The target is a Tox-URI2 domain-containing protein, and the sequence shown may be just one domain of it.

Target sequence: MLRQRSKIRVSLDDKPAEGYSLRDSETGEVQKYGETTRGERRFGTQKRYSKKYMKENKVDYQKEATGTKKEMHEWQHQKIREYKKVNGRRPPKNKNDY

Starting minibinder, 89 residues: DPDFAELRRDFKALKEVFEEIMKEGATPAEIEKAKRNLMLYVEEVEEYEEDAELYIKENPSAKKEFKDKLKEVKEKKKEAKEMMKDLSQ

Structure prediction before any mutation:
């Protein structure tokens, strides 16, 4: 019996994504490492954080990497681990090590 | 809301894969990929929830628009976590 394999099944692994940091606006110190599929738009404006949010929290968004969702998830984990090795703790705004 | 529509499509695709695995089995690698993609879905839902809540804070009139959407994605997140649990047995 021929099984229908859905050609519309989209692997989340393969979605385009970007890796980013939120950095203290004054010092440049990393506050968070993240990844998102909601990053770059047609005009290069990231969608994730409003200008109001960034102003109130005194952070700047910095795109640091591009790749697939899988790659950026791994990138984020690596960056958090590297930060912990140097600083003894996660970046202040990261909820967990992932 | 294209983000919500994408979450719906993603969940449907992931659930179909899950149901195939439960009915017909899969290799260990296929099971691990399904679990990883369910975990990524949970994270995408959490990102959507966070972004919607920030948008509502800045635009209180939008709360009504997102009420049902947030309820649906929270339910789907719970289902995704249960599917991950089932795949780990």
């Amino acid at each position: 019996m021929l099984r229908q394999r859905s050609k519309i099944r989209v692997s989340l692994d393969d979605k385009p994504a970007e890796g980013y940091s939120l950095r203290d606006s004054e010092t440049g110190e990393v506050q968070k490492y993240g990844e998102t599929t909601r990053g770059e738009r047609r005009f290069g404006t990231q969608k994730r954080y409003s200008k109001k949010y960034m102003k109130e929290n005194k952070v700047d968004y910095q795109k640091e990497a591009t790749g697939t969702k899988k790659e950026m998830h791994e990138w984020q984990h690596q960056k958090i681990r590297e930060y912990k090795k140097v600083n003894g703790r996660r970046p202040p705004k990261n909820k967990n090590d992932y | 809301d294209p983000d919500f529509a994408e979450l719906r499509r993603d969940f449907k695709a992931l659930k179909e894969v899950f149901e195939e695995i439960m009915k017909e089995g899969a290799t260990p690698a296929e099971i691990e990929k399904a679990k990883r993609n369910l975990m990524l879905y949970v994270e995408e839902v959490e990102e959507y929830e966070e972004d919607a809540e920030l948008y509502i804070k800045e635009n209180p009139s939008a709360k009504k628009e997102f009420k049902d959407k947030l309820k649906e994605v929270k339910e789907k997140k719970k289902e995704a976590k249960e599917m991950m649990k089932d795949l780990s047995q």

The site is rich in positive charge. It spans the target's loop around Leu12, a strand bearing Glu35, the region from Arg38 to Tyr53, and a helix presenting Lys69 and His73. The binder meets it with its first two helices. All structures and binding effects here come from prediction rather than experiment.

## Candidate 1: positions 40 and 43

Binder Leu40 changes to Tyr and Glu43 to His. The leucine rests against target Leu12, Asp13, Lys69 and His73, while the glutamate hydrogen-bonds to His73 but lies near the like-charged Glu35. Carrying these changes, the binder is predicted to bind better than the starting design, and it becomes the working design.

Tyr40 keeps the leucine's neighbours, and His43 meets target Tyr98. A broader ring and relief of charge repulsion could each help, but their contributions cannot be separated.

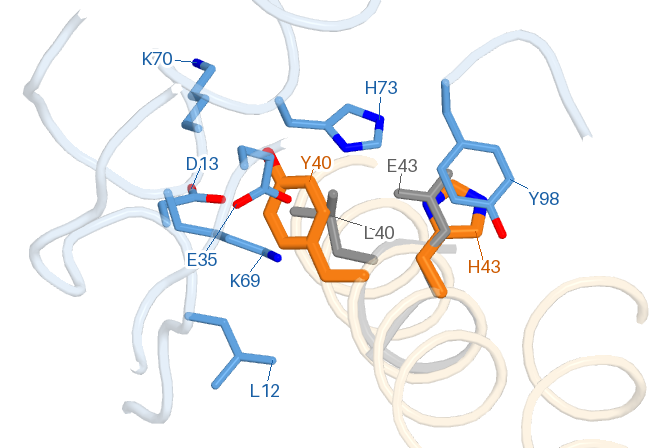
Leu40 to Tyr and Glu43 to His near target Leu12, Glu35, His73 and Tyr98, with old side chains gray, new ones orange and target residues blue. The close-ups each come from a single predicted structure, whose polar contacts are dashed; some don't hold up in repeat predictions, and the text doesn't count them.

## Candidate 2: positions 51, 52 and 58

Binder Asp51 changes to Glu, Ala52 to Leu and Glu58 to Ile. In the working design, Asp51 pairs with target Arg42 and Arg48, Ala52 grazes Phe43, and Glu58 hydrogen-bonds to Ser50 beside Lys52. Think of this set as a predicted downgrade to binding.

Glu51 keeps only the salt bridge to target Arg48, Leu52 finds no lasting partner, and Ile58 cannot hydrogen-bond to Ser50. The lost polar contacts are a plausible cause, though no single change can be blamed.

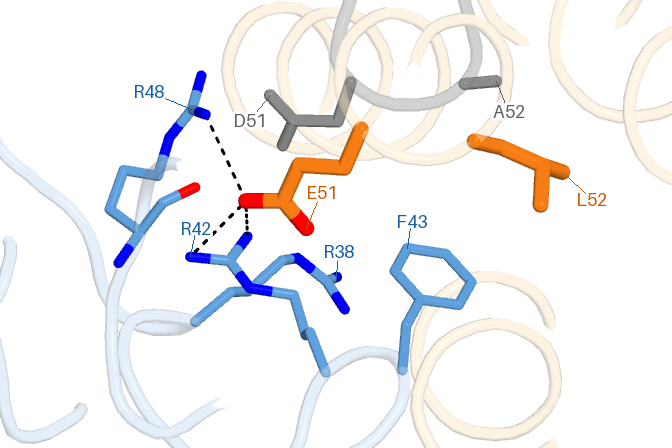
Asp51 to Glu and Ala52 to Leu, with target Arg38, Arg42, Phe43 and Arg48.

## Candidate 3: positions 13, 44 and 46

Binder Ala13 changes to Gly, Glu44 to Asp and Glu46 to Asp. Ala13 touches target Val10, Glu44 forms salt bridges with Arg38 and Lys69, and Glu46 hydrogen-bonds to Tyr98. Predicted binding improves greatly, and all three changes enter the working design.

Asp44 retains target Lys69, Asp46 adds close contact to its bond with Tyr98, and Gly13 only brushes Val10. Elsewhere, binder Val17 and Glu20 engage target Arg9, and Tyr40 hydrogen-bonds to target Asp13. The shorter side chains may together let the helices seat more snugly.

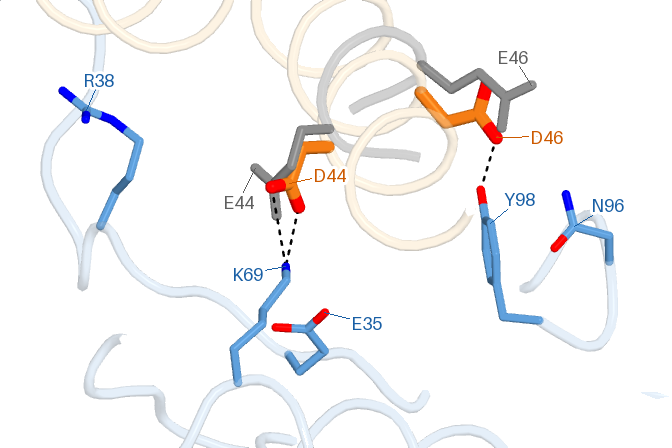
Glu44 to Asp and Glu46 to Asp, with target Glu35, Arg38, Lys69 and Tyr98.

## Candidate 4: position 14

The change is binder Leu14 to Tyr, at a first-helix position in light contact with target Val10 and Leu12. The modelled hold on the target becomes far looser.

The tyrosine presses more fully against those residues, but the binder shifts, and its Glu6 and Asp10 lose target Arg38 and Leu12 respectively. The ring probably needs more room than this spot offers.

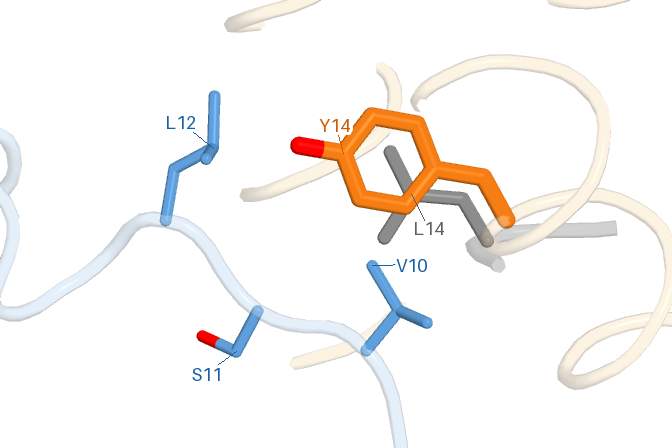
Leu14 to Tyr, with target Val10, Ser11 and Leu12.

## Candidate 5: position 54

Binder Leu54, which lies against target Tyr49 and Tyr53, changes to Ile. This variant is expected to gain affinity, and it becomes the working design.

Isoleucine touches the same tyrosines, while binder Glu50 gains a salt bridge to target Arg48 and a hydrogen bond to Tyr49. Branching nearer the backbone may suit this aromatic surface and help position the neighbouring helical turn.

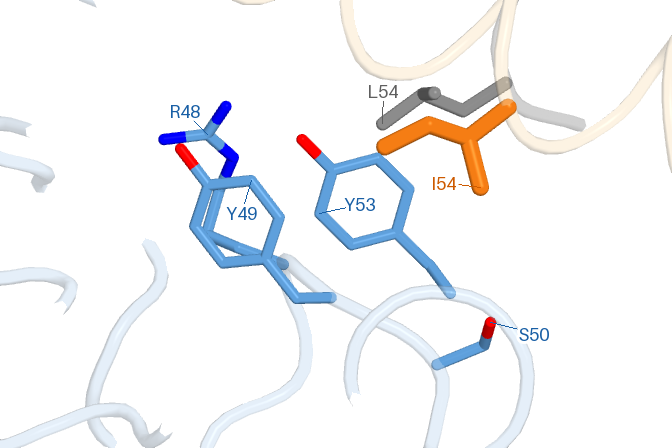
Leu54 to Ile, with target Arg48, Tyr49 and Tyr53.

## Candidate 6: position 58

Binder Glu58, hydrogen-bonded to target Ser50 and resting against Lys52, changes to Trp. With tryptophan in place, the model suggests much weaker binding.

The ring contacts target Lys52 and Glu56 but gives up the bond to Ser50, as isoleucine does in candidate 2. This position seems to favor a hydrogen-bond acceptor over added nonpolar surface.

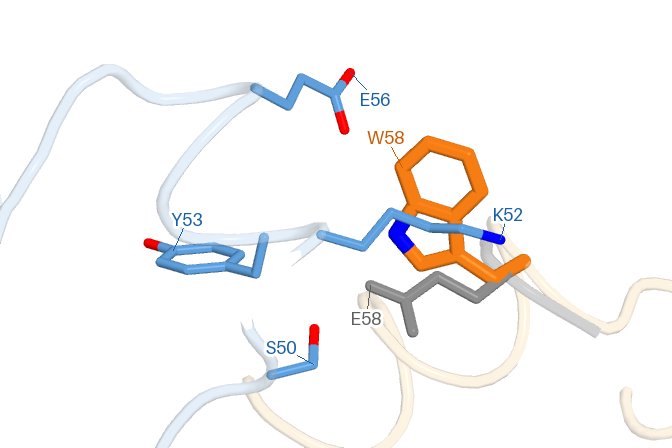
Glu58 to Trp, with target Ser50, Lys52 and Glu56.

## Candidate 7: position 44

Binder Asp44 changes to Asn. The aspartate forms a salt bridge with target Lys69, although it also sits near the negative Glu35. Carrying the amide, the binder is predicted to bind worse than the working design.

Asn44 still hydrogen-bonds to target Lys69. Because the shape is nearly unchanged, the result suggests that attraction to the lysine outweighs repulsion from the glutamate.

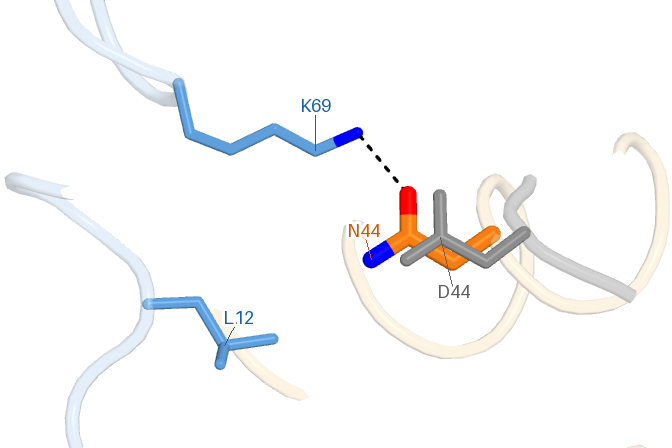
Asp44 to Asn, with target Leu12 and Lys69.

## Candidate 8: positions 3, 13 and 43

Binder Asp3 changes to Phe, Gly13 to Trp and His43 to Phe. Asp3 pairs with target Arg38, Gly13 skims Val10, and His43 touches Tyr98 and now hydrogen-bonds to the side chain and backbone of Glu35. The combination amounts to a large predicted downgrade.

The new rings all find target surface: Phe3 at Arg38, Trp13 at Val10, and Phe43 at His73 and Tyr98. However, the salt bridge and hydrogen bonds disappear, as do the binder's contacts with target Arg9. Lost polar pairing and crowding could both contribute.

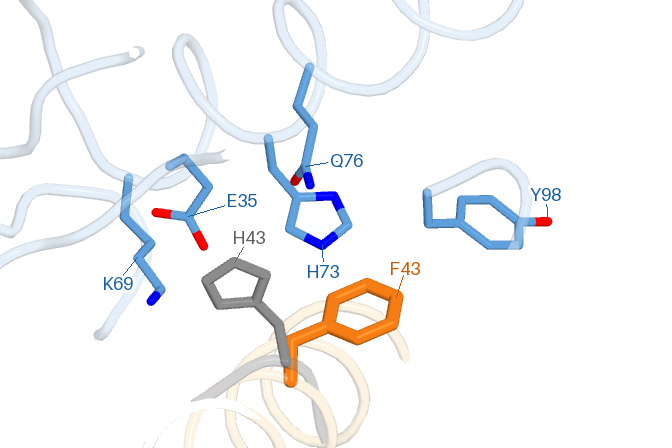
His43 to Phe, with target Glu35, His73 and Tyr98.

## Candidate 9: positions 20 and 36

Binder Glu20 changes to Leu and Arg36 to Asn. They form salt bridges with target Arg9 and Asp13 respectively, and Arg36 also lies against the like-charged Lys70. Computed binding worsens.

Leu20 touches target Gln4, Asn36 has no stable partner, and the binder shifts, with its Val17 and Glu30 also leaving target Arg9. One or both original charges probably help anchor this end of the interface.

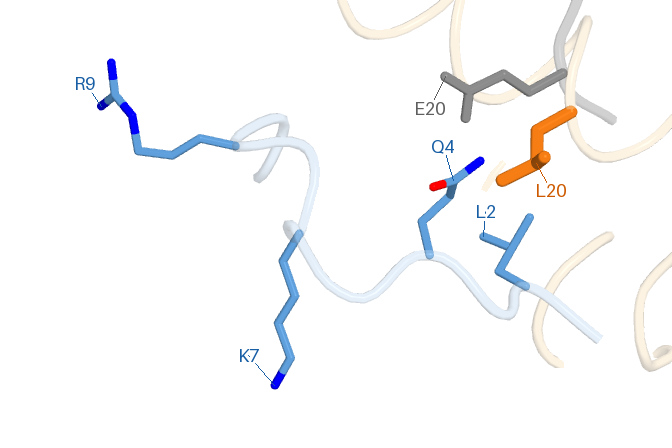
Glu20 to Leu, with target Gln4, Lys7 and Arg9.

## Candidate 10: positions 37, 40 and 44

Binder Asn37 changes to Met, Tyr40 to Met and Asp44 to Asn. Asn37 hydrogen-bonds to target Asp13 and the Leu12 backbone. Tyr40 also bonds to Asp13 and lies among Leu12, Lys69, Lys70 and His73, while Asp44 pairs with Lys69. The predicted hold is far looser.

The model cannot place this binder reliably, so no new contacts can be described. Asn44 alone does less harm, suggesting that one or both methionines add to the loss, perhaps because they cannot replace the hydrogen bonds.

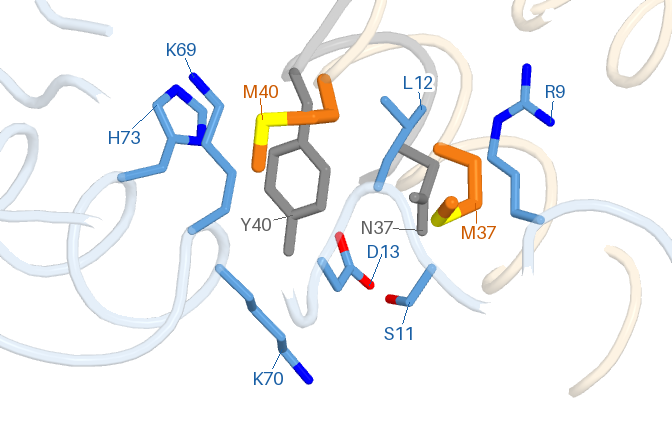
Tyr40 to Met and Asn37 to Met, with target Leu12, Asp13, Lys69 and His73.

## Candidate 11: position 58

Binder Glu58, the partner of target Ser50 and Lys52, changes to Asp. The variant is expected to roughly match the working design's affinity, and Glu58 stays.

Aspartate preserves the hydrogen bond to target Ser50 and the contact with Lys52. The carboxylate apparently matters more here than side-chain length.

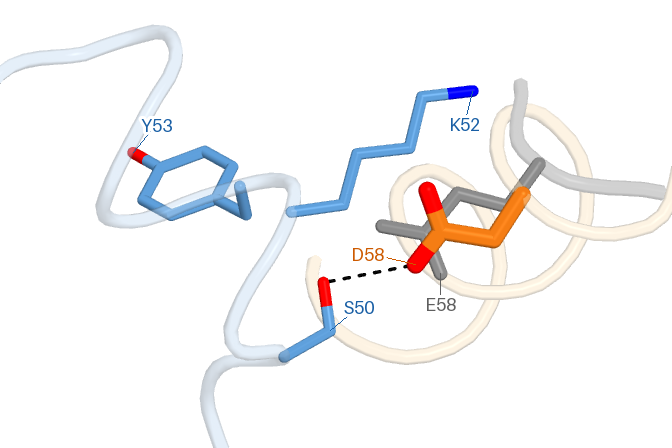
Glu58 to Asp, with target Ser50, Lys52 and Tyr53.

## Candidate 12: position 33

Binder Lys33, in only glancing contact with target Ser11 and Asp13, changes to Asp. With the charge reversed, predicted binding stays about the same, and the change is not kept.

Asp33 has no persistent contact. Although binder Asn37 loses a hydrogen bond to target Asp13, position 33 seems too peripheral to matter much.

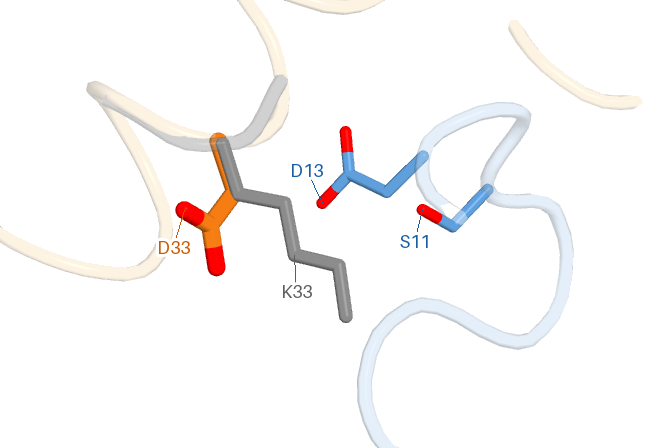
Lys33 to Asp, with target Ser11 and Asp13.

## Candidate 13: position 54

Binder Ile54, seated against target Tyr49 and Tyr53, changes to Phe. Carrying phenylalanine, the binder is predicted to bind less well.

The ring keeps target Tyr53 but leaves Tyr49 for Lys52 and Glu56. Leucine and isoleucine each reach both tyrosines, so a compact aliphatic side chain likely fits better.

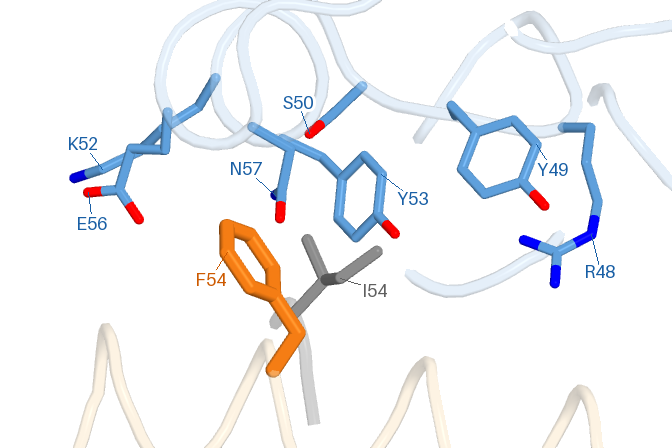
Ile54 to Phe, with target Tyr49, Lys52, Tyr53 and Glu56.

## Candidate 14: positions 24, 44 and 51

Binder Glu24 changes to Gln, Asp44 to Gly and Asp51 to Ala. Glu24 just reaches target Lys7, Asp44 pairs with Lys69, and Asp51 with Arg38 and Arg48. Think of these together as a major downgrade in modelled binding.

Gln24 and Gly44 make no steady contact, and Ala51 merely brushes target Arg48. The missing salt bridges are the likeliest explanation, and glycine may also destabilize the helix, but the effects are not isolated.

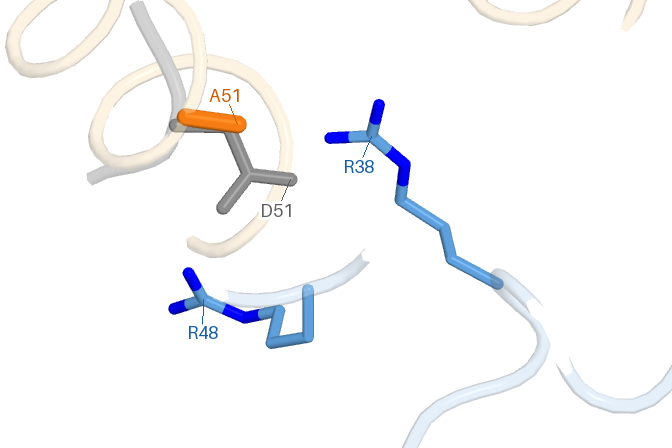
Asp51 to Ala, with target Arg38 and Arg48.

## Candidate 15: position 25

Binder Gly25, a loop residue that grazes target Arg9, changes to Asn. Predicted binding holds about level, and the working design keeps glycine.

Asn25 makes no lasting contact, though neighbouring Glu24 gains a salt bridge to target Arg9. The position probably lies too far out to have much influence.

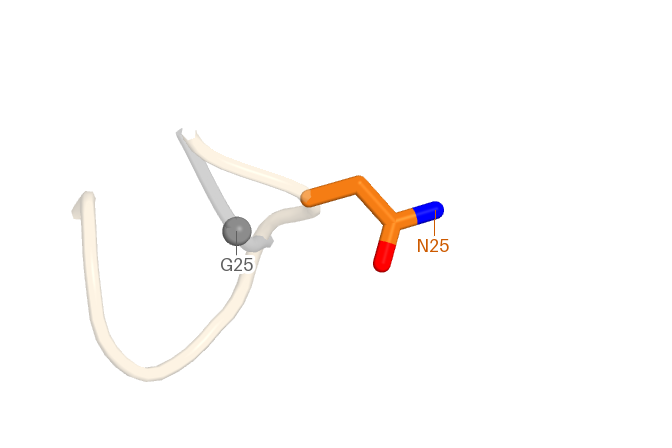
Gly25 to Asn, with no target residue close enough to be drawn.

## Candidate 16: position 47

The change is binder Glu47 to Ser. The glutamate hydrogen-bonds to target Thr36 and forms salt bridges with Arg38 and Arg48. The computed hold on the target loosens.

Serine retains only a hydrogen bond to target Arg48. It presumably lacks the reach and charge to tie these residues together.

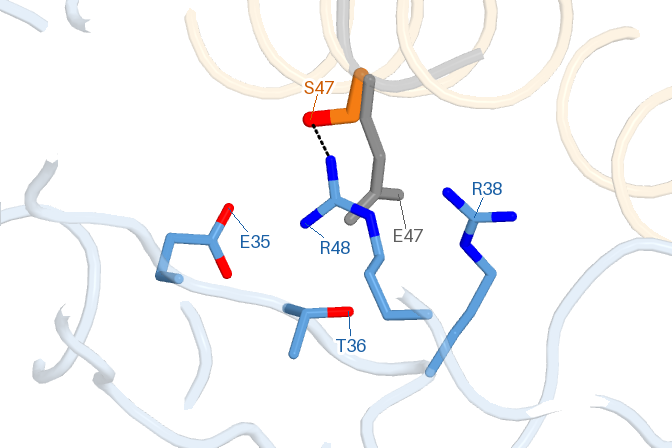
Glu47 to Ser, with target Thr36, Arg38 and Arg48.

## The resulting design

The best design overall is candidate 5, which carries Ala13 to Gly, Leu40 to Tyr, Glu43 to His, Glu44 to Asp, Glu46 to Asp and Leu54 to Ile. It is predicted to bind far better than the starting design, with a confidently modelled interface.

Final sequence: DPDFAELRRDFKGLKEVFEEIMKEGATPAEIEKAKRNLMYYVHDVDEYEEDAEIYIKENPSAKKEFKDKLKEVKEKKKEAKEMMKDLSQ

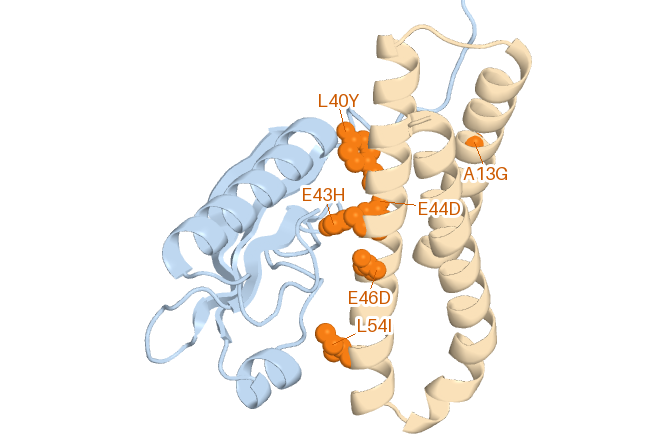
The whole final complex, with the target pale blue, the binder pale orange and side chains that differ from the start shown as orange spheres.

## What the target wants

The predictions favor a second helix that presents acids to the target's basic residues. Single changes support binder Asp44 against target Lys69, Glu47 against Arg38 and Arg48, and either Glu or Asp at 58 beside Ser50. Of the residues tried at binder position 54, isoleucine best suits target Tyr49 and Tyr53.

Evidence from grouped changes is less direct. It favors binder Asn37 and Tyr40 hydrogen-bonding around target Asp13, His43 beside target Glu35, Asp46 against target Tyr98 and Asp51 at the target's arginines. It also supports a small residue at binder position 13, and keeping binder Glu20 and Arg36 paired with target Arg9 and Asp13.

The models disfavor large aromatic rings at binder positions 14, 54 and 58, and the removal of acids that form salt bridges in the second helix. Binder positions 25 and 33 tolerate the changes tried, with no predicted gain.